Biochemist: The target is mitochondrial pseudouridylate synthase RPUSD4: MAEKIISNKSNLQILHEDNHIIVINKRVGDIVQGDKTGDKPLSEIVKEYIKDKYEKPGEVFLGVVHRLDRPTTGIVVFAKTSKALERLNKMFSERETNKTYWAIVKNKTPKNEDNLIHFLKRNEKNNTSKAHLKEVPESKKASLDYKIIKELNNYFALEINLHTGRHHQIRAQLQAIGSPIKGDLKYGFDRSNPDGGIHLHARKLAFVHPVSKEKIEIIAPTPNDVIWNAV

The starting minibinder is: MTLAEYPARERARAIRAARRALRRGDDDELGQAAAGLFNAADPGSAEPPSREDLTPEERRLVRRLWKLAREKGGYPEDDPRDYDDLP

Structural biologist: Every structure and outcome here is computed, and none is measured.

Biochemist: What does the binder mutation D78L do?

Structural biologist: D78 sits in a loop, with no consistent target contact. The variant ranks far worse, so the start remains our baseline. The binder can no longer be placed reliably on the target, and the contacts don't explain why.

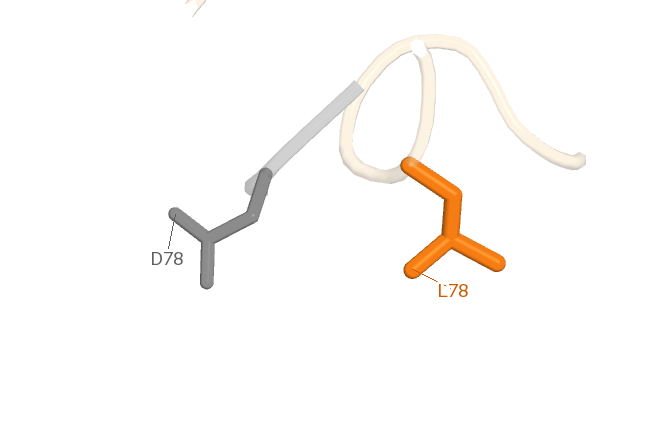
D78L is overlaid on the earlier pose, old side chain gray and new orange, with no target residue (otherwise blue) near enough to draw. Each close-up shows one of several predicted models, with close polar atoms joined by dashes; the discussion ignores those that don't recur across predictions.

Biochemist: And D28M, in the binder's second helix?

Structural biologist: D28 rests against target F61. Methionine is predicted to be strongly advantageous and enters the baseline. It also meets F61, while binder D53 gains a salt bridge to target K140. In this setting, a nonpolar side chain probably suits the aromatic ring better than a charge.

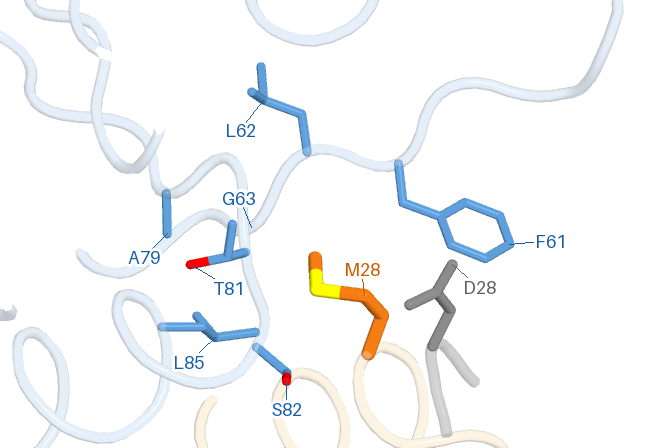
D28M is shown with target F61, T81, S82 and L85.

Biochemist: What about G31A, along the same helix?

Structural biologist: G31 only grazes target L85. Alanine ranks far better, and it is kept. Its methyl group settles against target S82 and L85, plausibly filling a small gap while steadying the helix.

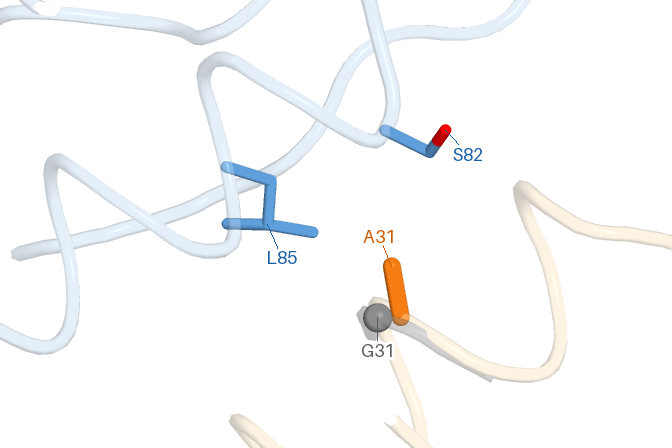
G31A appears beside target S82 and L85.

Biochemist: How does M28D fare on that background?

Structural biologist: Binder M28 now touches target F61, T81 and S82. The reversal is predicted to be very damaging, so methionine stays. Aspartate still meets F61 and hydrogen-bonds to S82, but the binder shifts. This baseline's pose may depend on a nonpolar contact there.

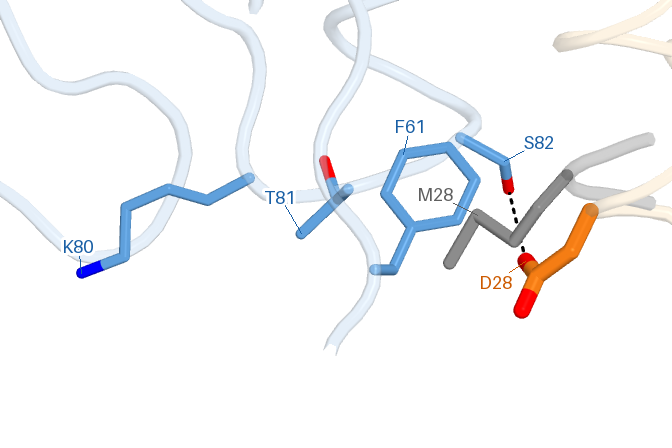
M28D is shown with target F61, K80, T81 and S82.

Biochemist: What happens with P7D and D78L together?

Structural biologist: P7, in the binder's first helix, has no regular partner, and D78 just brushes target R87. The pair ranks better and joins the baseline. In a shifted pose, D7 forms a salt bridge with target R122, despite lying near the target's negative E124, and L78 leans on R87. Binder Y6 gains a hydrogen bond to the backbone of target D35. The new charge pair may help, but neither mutation can take sole credit, and D78L alone ranks far worse on the starting design.

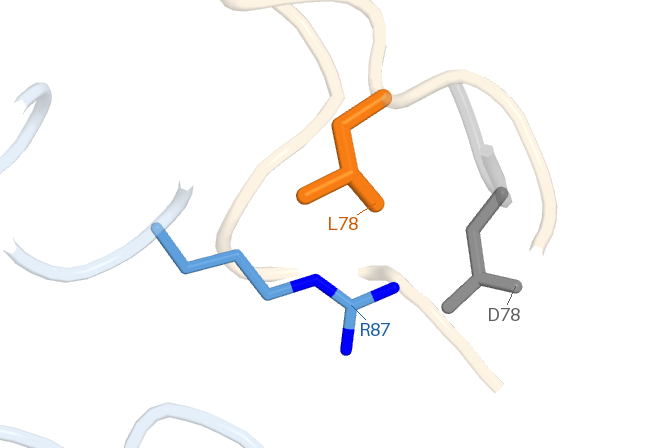
D78L appears with target R87, the old binder overlaid on the new pose.

Biochemist: And F38I with R70K?

Structural biologist: Binder F38, in the second helix, lies against target N89, while R70, in the third, makes a salt bridge with target E86. This variant ranks far worse and is dropped. Isoleucine scarcely reaches N89, and lysine has no lasting target contact despite keeping the charge. Either loss could be responsible.

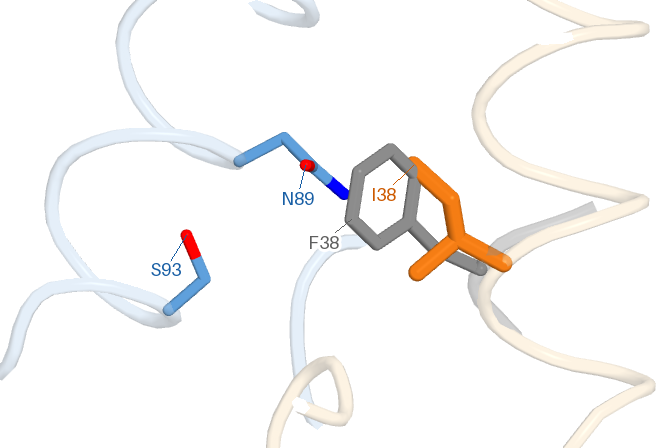
F38I is shown near target N89 and S93.

Biochemist: What about D42Q, in the loop after the second helix?

Structural biologist: Binder D42 pairs with the charge of target K140, and its backbone hydrogen-bonds to target R67. Glutamine is predicted to be damaging, so aspartate remains. The backbone bond survives and Q42 still touches K140, but the salt bridge is gone, suggesting that the charge matters.

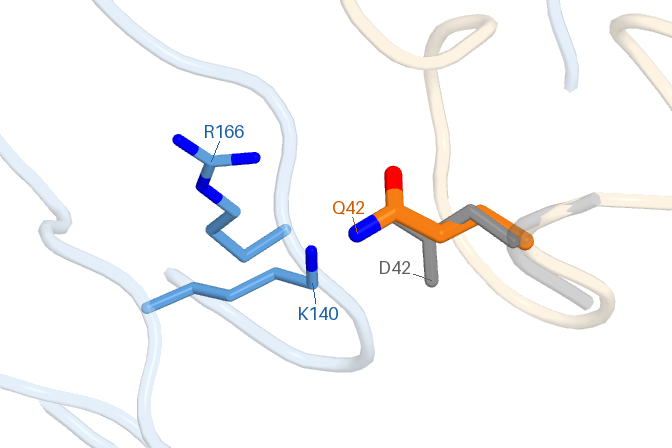
D42Q appears with target K140 and R166.

Biochemist: How about F38Q?

Structural biologist: Binder F38 again starts against target N89. The mutation is predicted to be tolerated, leaving the baseline unchanged. Glutamine hydrogen-bonds to N89, so a polar contact can apparently replace the ring. That casts suspicion on R70K in the earlier pair, although branched isoleucine could be a poor fit itself.

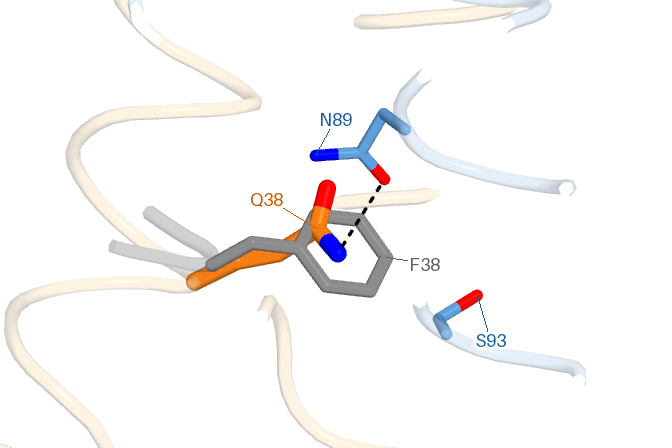
F38Q is shown near target N89 and S93.

Biochemist: What does A46E do?

Structural biologist: This binder loop residue bonds backbone to backbone with target R67 and G165. The variant ranks about level and isn't adopted. Glutamate keeps both bonds, touches target L68 and hydrogen-bonds to target Y101, but it approaches the target's negative D69. The added contacts and the repulsion may cancel.

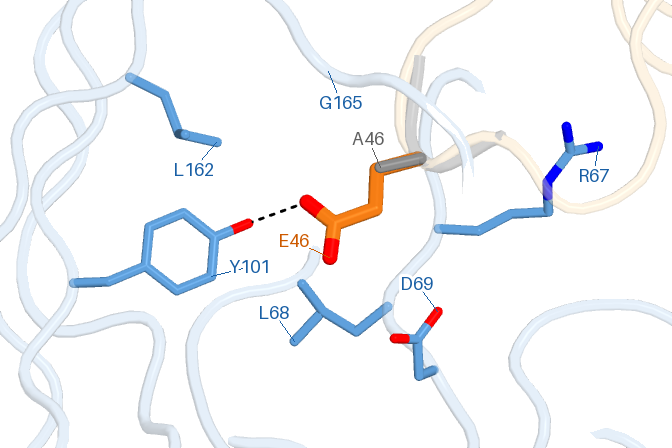
A46E appears among target R67, L68, D69, Y101 and G165.

Biochemist: And Y6Q, in the first helix?

Structural biologist: Binder Y6 lies along target D35 and K36, hydrogen-bonding to the D35 backbone. Glutamine ranks worse, so tyrosine stays. Only a faint contact with K36 remains, and binder M1 loses its hydrogen bond to that residue. The ring's reach and broad face probably help secure this end of the binder.

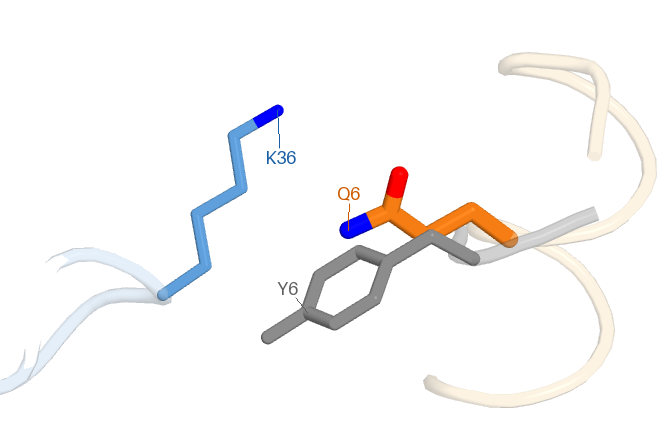
Y6Q is shown with target K36, the old binder overlaid on the new pose.

Biochemist: What about Y75I?

Structural biologist: Binder Y75, in the loop after the third helix, touches target S82 and K83. Isoleucine is predicted to be tolerated, with no real gain, and isn't carried forward. It retains only the K83 contact, so the aromatic ring seems dispensable here.

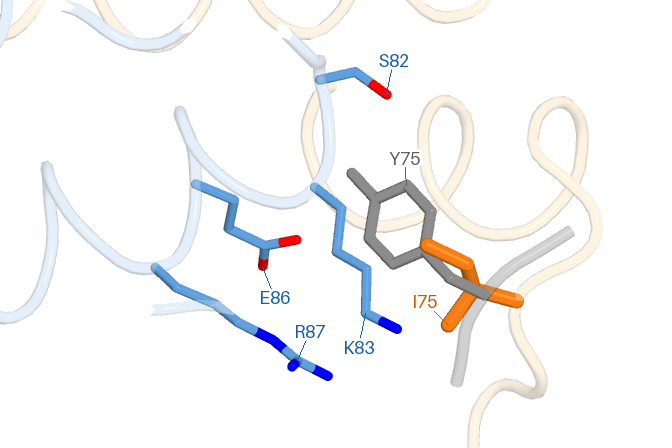
Y75I appears with target S82, K83, E86 and R87.

Biochemist: How does W66N fare?

Structural biologist: From the binder's third helix, W66 spans L85, E86 and N89 on a target helix. Asparagine is predicted to be severely damaging and is set aside. It reaches only E86, and is probably too small and polar to cover that surface.

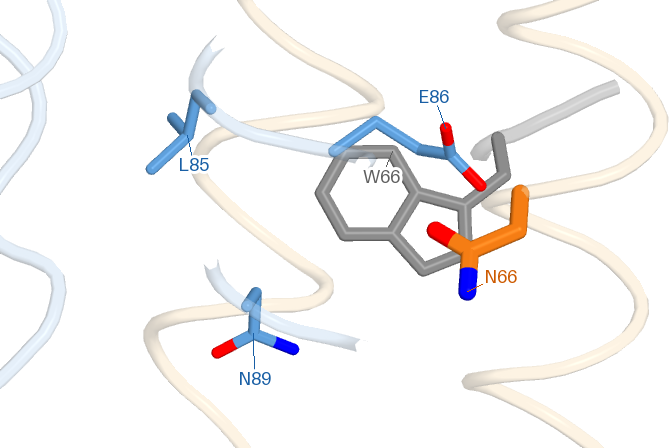
W66N is shown with target L85, E86 and N89.

Biochemist: And S45P, back in the central loop?

Structural biologist: Binder S45 touches target R166 and hydrogen-bonds to the backbone of target H167, while its own backbone bonds to target R67. Proline ranks far worse, so serine is retained. It sits against target L68, D69, H167 and H168 but makes neither bond, and binder D7 and P43 lose their links to target R122. Proline lacks both a hydroxyl and a backbone NH, and its rigidity may also distort the loop.

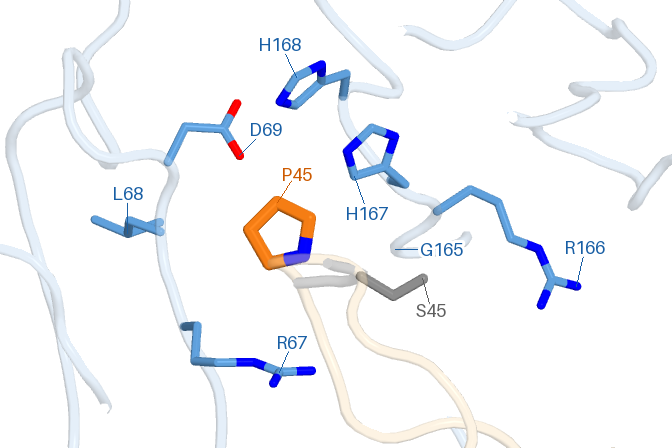
S45P appears among target R67, L68, D69, R166, H167 and H168.

Biochemist: What happens with A35L?

Structural biologist: A35, in the binder's second helix, rests on target L85. Leucine is predicted to be highly damaging, and the baseline holds. It reaches further, adding target G63, V64, V65 and N89, yet binder N39 and D42 lose their backbone hydrogen bonds to target R67. The extra bulk probably pushes that neighboring stretch out of position.

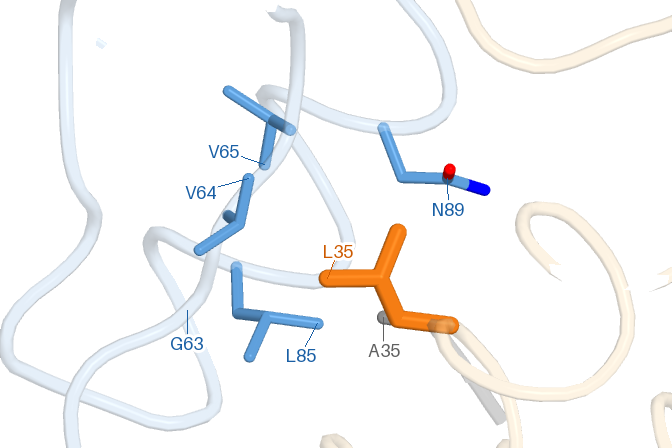
A35L is shown with target G63, V64, V65, L85 and N89.

Biochemist: What does M28D do on the present baseline?

Structural biologist: Binder M28 now touches only target F61. This time the variant ranks about the same, and methionine stays. Aspartate keeps the F61 contact, though binder D27 lets go of target S82. Perhaps the pose that comes with P7D and D78L relies less on position 28, which would explain why the same mutation fares differently.

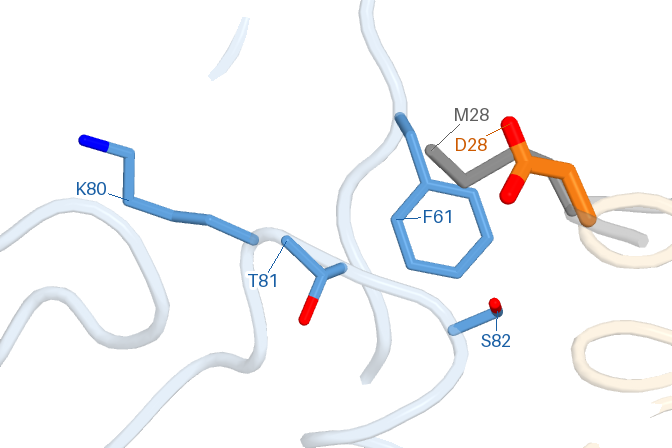
M28D appears beside target F61, K80, T81 and S82.

Biochemist: Which design is best overall?

Structural biologist: The one carrying P7D, D28M, G31A and D78L. It ranks far better than the start, and its interface is predicted with confidence. Its sequence is: MTLAEYDARERARAIRAARRALRRGDDMELAQAAAGLFNAADPGSAEPPSREDLTPEERRLVRRLWKLAREKGGYPELDPRDYDDLP

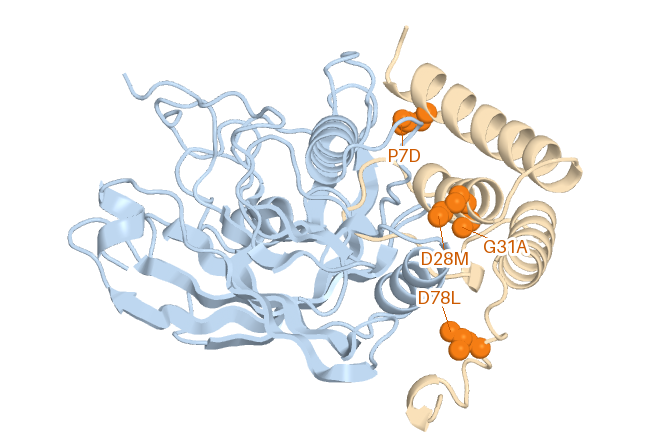
The whole complex shows the target in pale blue and the binder in pale orange, with side chains that differ from the start as orange spheres.

Biochemist: So what does this target want from a binder?

Structural biologist: The predictions favor a close fit against the target helix running from S82 to N89, with small alanines at binder positions 31 and 35 and a broad tryptophan at 66. Arginine at 70, facing target E86, looks worth keeping, though no variant isolates it. Methionine at 28 suits target F61, with a benefit that depends on the background.

In the binder's central loop, they favor backbone hydrogen bonds to target R67 and G165, serine at 45 and a negative charge at 42 for target K140. In the first helix, they favor tyrosine at 6 against target D35 and K36. Aspartate at 7, facing target R122, is supported only together with leucine at 78.

The binder has room for glutamine at 38, glutamate at 46 or isoleucine at 75. The predictions argue against bulk at 35, proline at 45, a neutral residue at 42, smaller polar side chains at 6 or 66, D78L alone, and F38I combined with R70K.